Q: How does a small protein grip a site that combines a strand edge, a polar loop and a helix whose greasy face is bordered by charges? That is the problem posed by this SCP2 domain-containing protein from Alphaproteobacteria.

The target sequence is: MSDYQLAKRRFVEGVWEGILSPLRAGAAEPKIEVTHQGRAVTGITLTRDPAGTSWNLQVPIPAEVLGDGAQVFLISDAATGDVLESFAIMAGEALAEDLRAEVQLLRAELDTLKRAFRRHCLQTD

The starting minibinder, 79 residues long, is: SRSFRAGGFIVIVLPGEPTSSEGLKATLRRHAAEAKRAFERLVAARGEDRERREREFRFALAREPVSIEIMEGLIRRAQ

Modelled complex:
């Protein structure tokens, strides 16, 4: 379980910014990984607030993310593997008919996969 | 750029051509297919590969709720 929580601050000039705050005393220096399509996003910066115990996280968004539906980014604690925050970027907003049926199907499939994973973890003990 | 909330997630909307319904469905289907494949690889993994396959699966799985919530948010905004 991560010793940190992350809150979005702003998205300006192609950079996602957030504040990483310790949940408990004595938290070690945070290690953050950002992934997109299973690959690490490069160029992230993590700067400690000199007045406190929080950190400013900056995530540069690659220019080539446009044009592929919705692009999802996961921000995780590299030490624990916990996902701290996620966000999405769209190239223009569109409303689509028949999304509800697709979402309901995929939500059911997600639940099935989660249950299968829990069984897998229990069986490997 | 503009943004809106979809469940617990922030969606950032850049200027550009609108995202089509088929593009959004393709995103959902791709993420679901990737999570299924990652799970199959995890189940088949042996030895040191298990840790890497589990990490891959956990990341693939974590994307699914975000994608689903985006689509549900768009449905709600249309009403």
């Amino acid at each position: 379980m991560s010793d940190y929580q992350l809150a979005k601050r702003r998205f300006v000039e192609g950079v996602w910014e957030g504040i990483l705050s310790p949940l408990r005393a004595g938290a070690a220096e945070p290690k953050i990984e950002v992934t997109h399509q299973g690959r690490a996003v490069t160029g992230i910066t993590l700067t400690r607030d000199p007045a406190g115990t929080s950190w400013n996280l900056q995530v540069p968004i690659p220019a080539e993310v446009l044009g592929d539906g919705a692009q999802v980014f996961l921000i995780s604690d590299a030490a624990t593997g916990d996902v701290l925050e996620s966000f999405a970027i769209m190239a223009g907003e569109a409303l689509a008919e028949d999304l509800r049926a697709e979402v309901q199907l995929l939500r059911a499939e997600l639940d099935t996969l989660k249950r299968a994973f829990r069984r897998h973890c229990l069986q490997t003990d | 750029s503009r943004s809106f909330r979809a469940g617990g997630f922030i969606v950032i909307v850049l200027p550009g051509e609108p995202t089509s319904s088929e593009g959004l469905k393709a995103t959902l289907r791709r993420h679901a297919a990737e999570a299924k494949r990652a799970f199959e690889r995890l189940v088949a993994a042996r030895g040191e590969d298990r840790e890497r396959r589990e990490r891959e699966f956990r990341f693939a799985l974590a994307r699914e709720p975000v994608s689903i919530e985006i689509m549900e948010g768009l449905i709600r905004r249309a009403q």

A: It has to match each kind of surface. This binder pairs a strand with the target's strand and lays two helices against the target's helix and sheet. Every structure and outcome here is a computed prediction, with no laboratory measurement behind it. Each mutant of the binder is compared with the parent sequence, meaning the best design so far.

Q: Give me a call on E69Y: keep, cut, or indifferent?

A: Cut; predicted binding is far worse. E69, in the binder's second helix, forms a salt bridge with target R107, which tyrosine cannot do. That loss may matter, but the mutant cannot be placed reliably on the target, so its contacts are unknown.

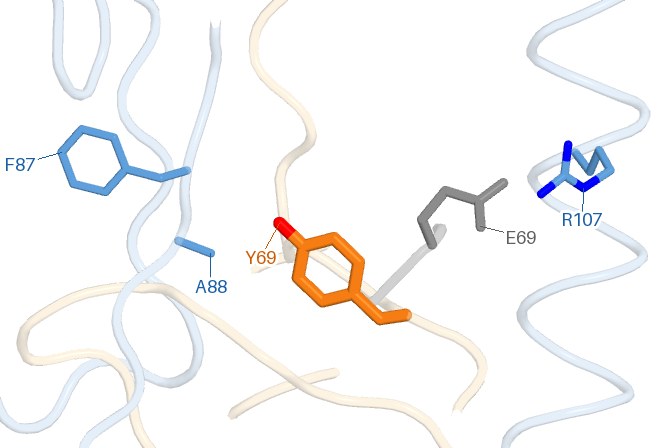
E69Y laid onto the parent's pose, with the old side chain gray, the new one orange, and target F87, A88 and R107 blue. These views use one predicted model apiece and draw its polar contacts as dashes; the discussion ignores those that don't recur across predictions.

Q: Will the target be bound less tightly after T19P?

A: No, more tightly, by prediction, and P19 is carried forward. This loop position gives up hydrogen bonds to the backbone of target A91 and G92, but keeps G69 and gains M90 and A94 as neighbors. Nearby, binder S21 gains a hydrogen bond to the backbone of target E97. Proline may seat the loop better in this particular sequence.

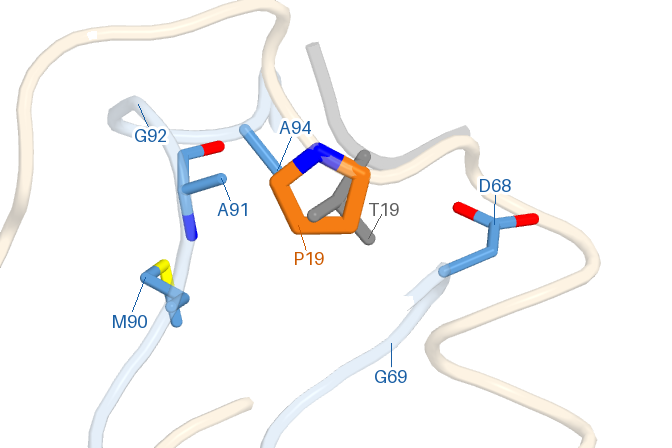
T19P beside target G69, M90, A91, G92 and A94.

Q: Can you tell me whether F59L with I68W improves or worsens binding?

A: The pair is predicted to worsen it greatly. In the second helix, L59 only grazes target S76 and V83, where phenylalanine rests, while W68 keeps target R107 and L110 but loses L106. Binder E69 also loses its salt bridge. Tryptophan may be too bulky here, though neither mutation is isolated.

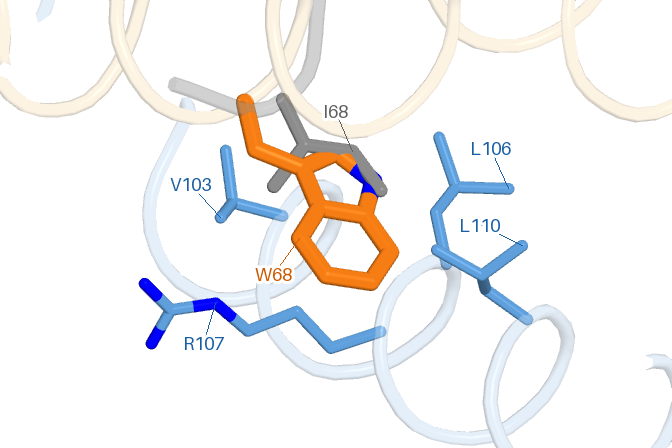
I68W beside target V103, L106, R107 and L110.

Q: Would R63Y hurt how this binder sticks to the target?

A: No, it is predicted to help, and Y63 joins the parent sequence. From the second helix, tyrosine keeps arginine's contacts with target V72 and L74 and adds hydrogen bonds to T35 and the backbone of G38. A ring tipped with a hydroxyl plausibly suits this border between nonpolar and polar surface.

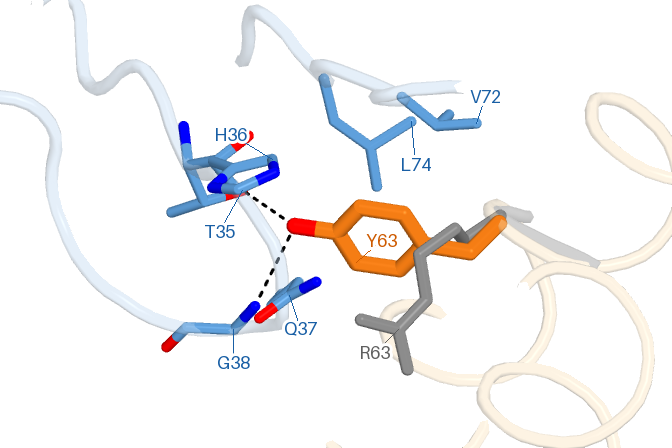
R63Y among target T35, G38, V72 and L74.

Q: What is the call on E64F: keep, cut, or indifferent?

A: Cut; modelled binding worsens. This second-helix glutamate touches target L110, and phenylalanine also reaches L106, E109 and L113. The contacts do not explain the decline, a reminder that touching more need not mean fitting better.

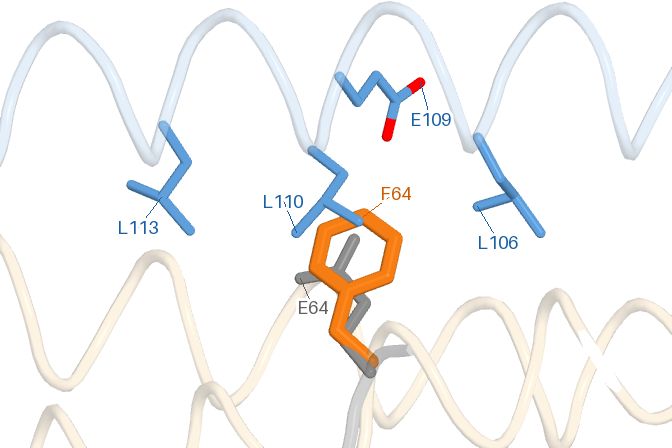
E64F facing target L106, E109, L110 and L113.

Q: Will the target be held less tightly after I10D and P65E together?

A: No, it is expected to be held more tightly, and both are carried forward. On the binder's strand, D10 keeps the backbone pairing with target A88 and adds a salt bridge to K8. In the second helix, E65 stays against target L110 and bridges to R107 and K114. Charge matching probably helps, as may removing a helical proline, but neither mutation can take sole credit.

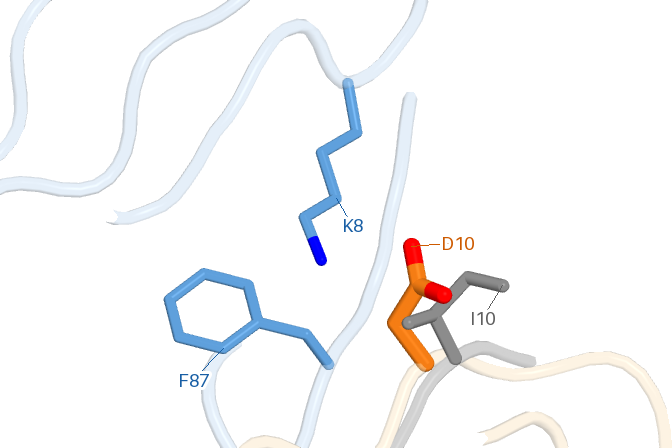
I10D beside target K8 and F87.

Q: Does L28F with F57D improve or worsen binding?

A: It worsens predicted binding sharply. In the first helix, F28 meets target A70 instead of L106. In the second, D57 keeps target F117 but loses L113. Binder S20 also loses its hydrogen bonds to target D68. A charge against a greasy surface, an oversized ring, or both could be responsible.

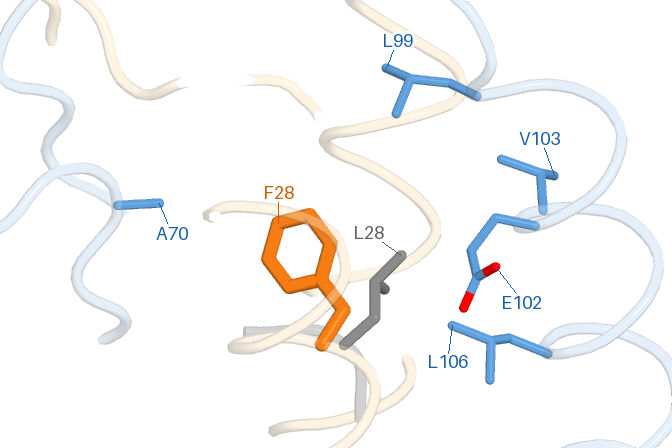
L28F among target A70, L99, E102, V103 and L106.

Q: Would F9V hurt the binder's hold?

A: No, the prediction shows no real effect, so F9 stays. This strand position trades contact with target S86 for F87, suggesting that the large ring is dispensable.

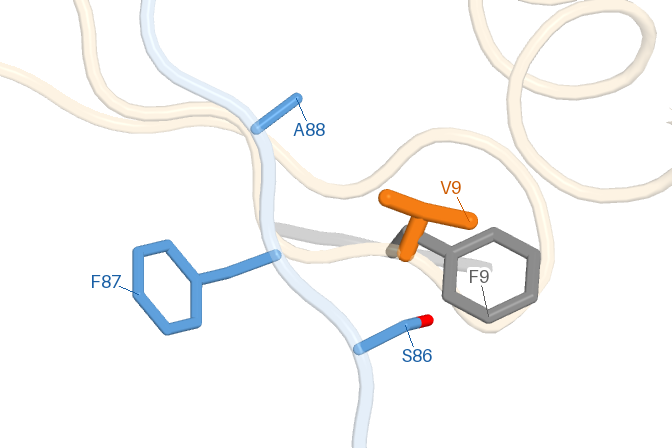
F9V alongside target S86, F87 and A88.

Q: Give me a call on the reversal Y63R: keep, cut, or indifferent?

A: Indifferent; computed binding is flat, and Y63 stays. Arginine touches target Q37 and L74 but lacks tyrosine's hydrogen bonds to T35, H36 and G38. Tyrosine's earlier advantage therefore seems to depend on the surrounding sequence.

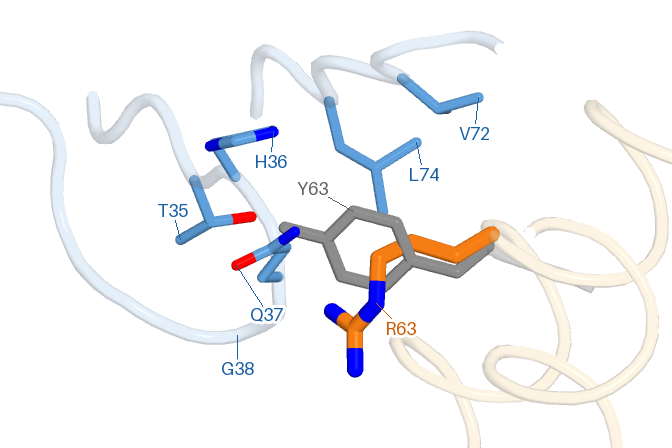
Y63R among target T35, H36, Q37, G38 and L74.

Q: Will the target be bound less tightly after V13L and F59E?

A: No, about equally tightly, as modelled, and neither is adopted. On the strand, L13 keeps target G92 and adds E93. E59 exchanges the ring's contacts with target S76 and G81 for a hydrogen bond to T35. Both mutations may be mild, or their effects may cancel.

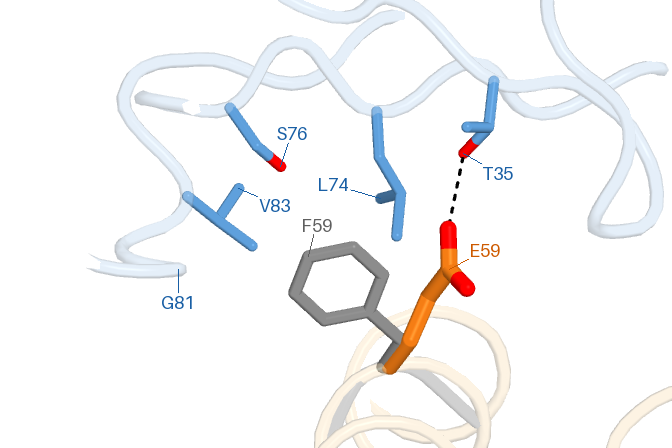
F59E near target T35, S76 and G81.

Q: Can you tell me whether I12V improves or worsens binding?

A: Neither; it is predicted to be neutral. The shorter side chain loses target F87 but still meets F11, and the backbone remains paired with target A88 and M90. Valine, also branched and well suited to strands, seems to preserve what matters.

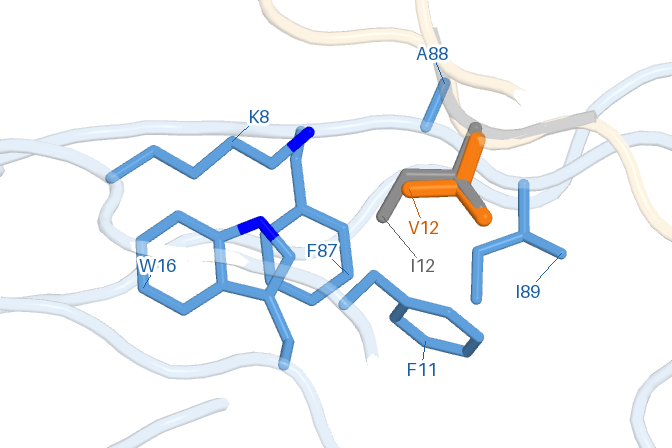
I12V beside target F11, F87, A88 and I89.

Q: Would P18Y hurt how the binder sticks?

A: Yes, it's predicted to hurt. This loop proline lies against target G92, whereas tyrosine lies against E93 and L95. Elsewhere, binder K25 loses its hydrogen bond to target D98, and binder E65 its bridge to target R107. Other contacts appear, so a less favorable loop shape is only a possible explanation.

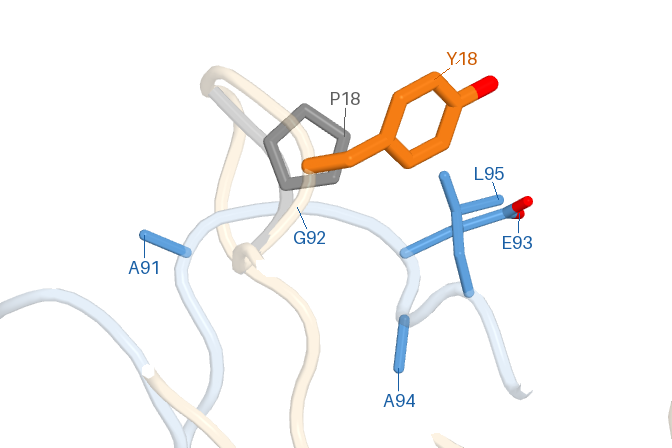
P18Y beside target G92, E93 and L95.

Q: Keep, cut, or indifferent for K25E with M71F?

A: Cut; predicted binding worsens. K25, in the first helix, hydrogen-bonds to the backbone of target D98 and lies along L99 and E102. Glutamate instead puts a negative charge near E102. In the second helix, F71 leaves target V103 for A70 and L99. Repulsion is a plausible cause, but M71F may contribute.

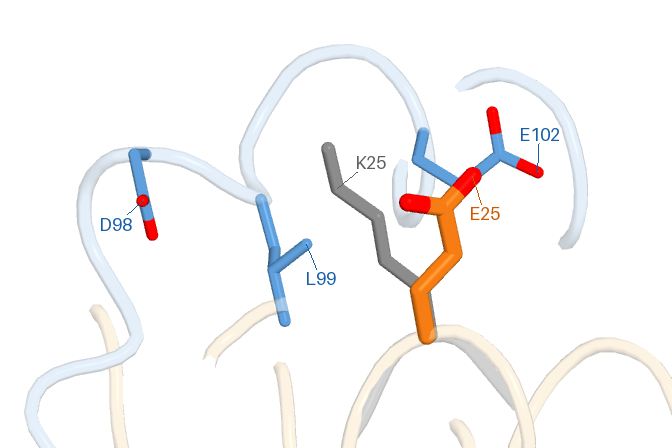
K25E facing target D98, L99 and E102.

Q: Will the grip be looser after L42V and F59L?

A: No, it is expected to be much the same. In the first helix, V42 retains target F117 and H120, while L59 shifts from target S76 and G81 to L74. Tolerance of F59L here points toward I68W in the earlier pair, though the parent sequences differ.

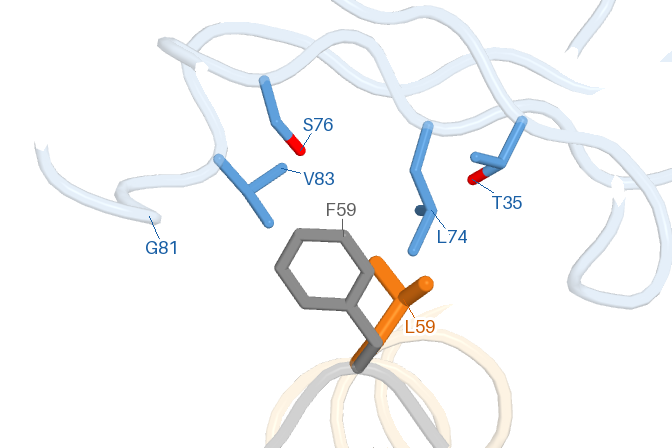
F59L near target L74, S76, G81 and V83.

Q: Does K25Y improve or worsen binding to the target?

A: It worsens it in the prediction. Tyrosine still contacts target L99 and E102 but loses the hydrogen bond to D98. Together with the mutant carrying K25E, this suggests that the acidic patch prefers lysine's flexible, positive side chain.

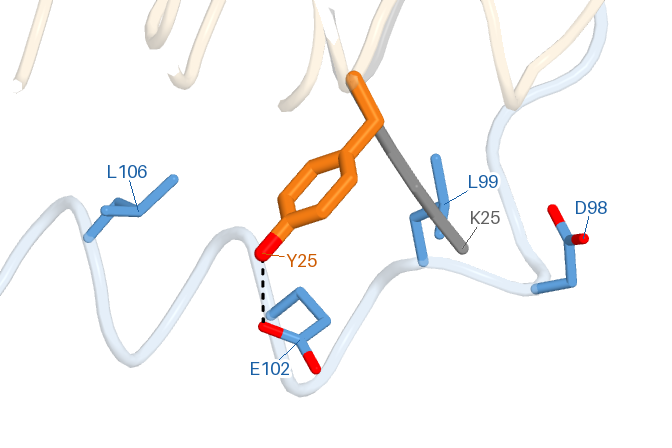
K25Y facing target D98, L99, E102 and L106.

Q: Would V43H hurt binding?

A: No, little effect is expected. This first-helix valine only brushes target H120, and histidine makes no lasting contact, so the position appears peripheral. Binder E65 loses its bridge to target R107 without evident cost.

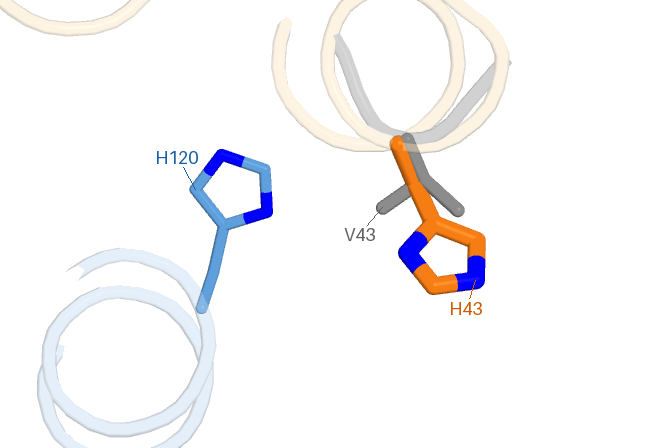
V43H near target H120.

Q: Give me a call on E65L: keep, cut, or indifferent?

A: Indifferent; modelled binding is level, and E65 stays. Leucine keeps contact with target L110 while giving up the salt bridges to R107 and K114. Those bridges look dispensable, so the earlier joint gain may owe more to D10 or to removing proline.

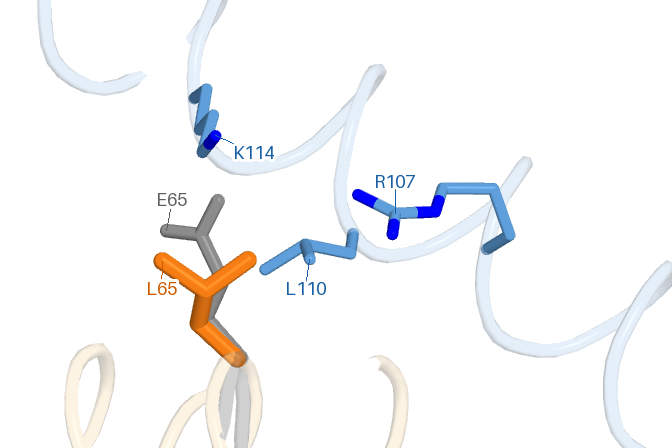
E65L beside target R107, L110 and K114.

Q: Will the target be bound less tightly after L61V?

A: No, about as tightly, by prediction, so the parent sequence stands. From the second helix, both side chains reach target L110 and K114, and the smaller one apparently suffices.

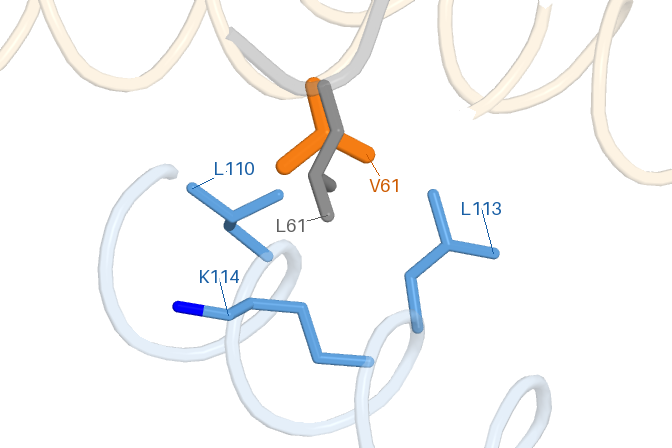
L61V beside target L110, L113 and K114.

Q: Can you tell me whether F9V with P19T improves or worsens binding?

A: It improves predicted binding, and both are kept. V9 again trades target S86 for F87. T19 loses proline's contact with target A94 but keeps G69 and M90, and hydrogen-bonds to the backbone of G92, E93 and L95. Binder D10 gains hydrogen bonds to target W16 and S86, and binder R5 bridges to target E85. Since F9V alone is neutral, the gain seems to need threonine, alone or with valine. Its bonding differs from that in the starting design, which may explain the reversed preference.

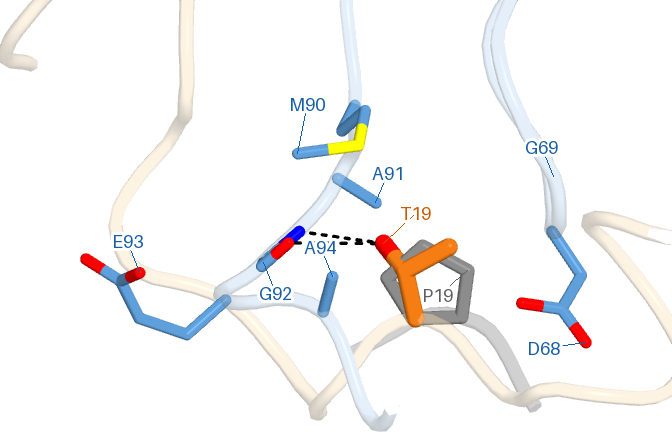
P19T beside target G69, M90, G92, E93 and A94.

Q: Which design comes out best overall?

A: That mutant does, and it is predicted to bind far better than the start. It carries F9V, I10D, R63Y and P65E, with position 19 back at threonine.

Its sequence is: SRSFRAGGVDVIVLPGEPTSSEGLKATLRRHAAEAKRAFERLVAARGEDRERREREFRFALAYEEVSIEIMEGLIRRAQ

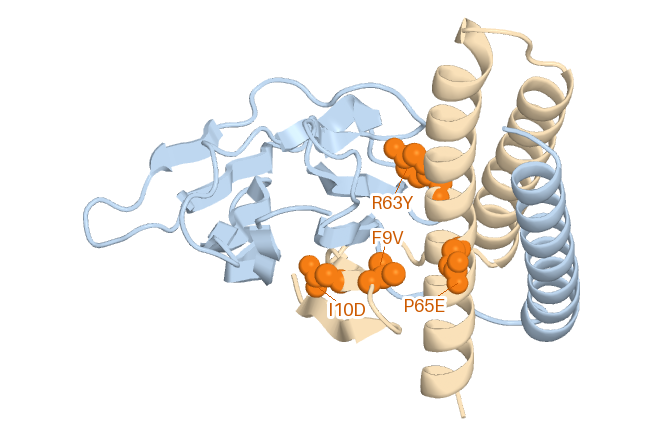
The whole final complex, with the target pale blue, the binder pale orange, and side chains that differ from the start as orange spheres.

Q: What does this target want from a binder?

A: The predictions favor a strand whose backbone pairs with target S86, A88 and M90, with a branched nonpolar residue at binder position 12 and, in the best design, D10 facing target K8. The binder's following loop tracks the target's backbone from A91 to L95. There, proline is preferred to tyrosine at position 18, while the choice between threonine and proline at 19 depends on context.

Along the target's helix, the favored binder presents nonpolar L28, F39, F57, I68, M71 and I75, with K25 by the acidic patch at target D98 and E102, and glutamates near target R107. Binder Y63 suits the surface around target T35, although arginine can match it. Binder positions 42, 43, 59, 61 and 65 tolerate some variation.

The predictions disfavor tyrosine in place of binder K25 or E69, and phenylalanine at 64. They also disfavor the pairs that put larger rings at 28, 68 or 71 or acids at 25 or 57, though the blame there cannot be separated. Overall, they favor backbone pairing and matched charges around a nonpolar core over added aromatic bulk.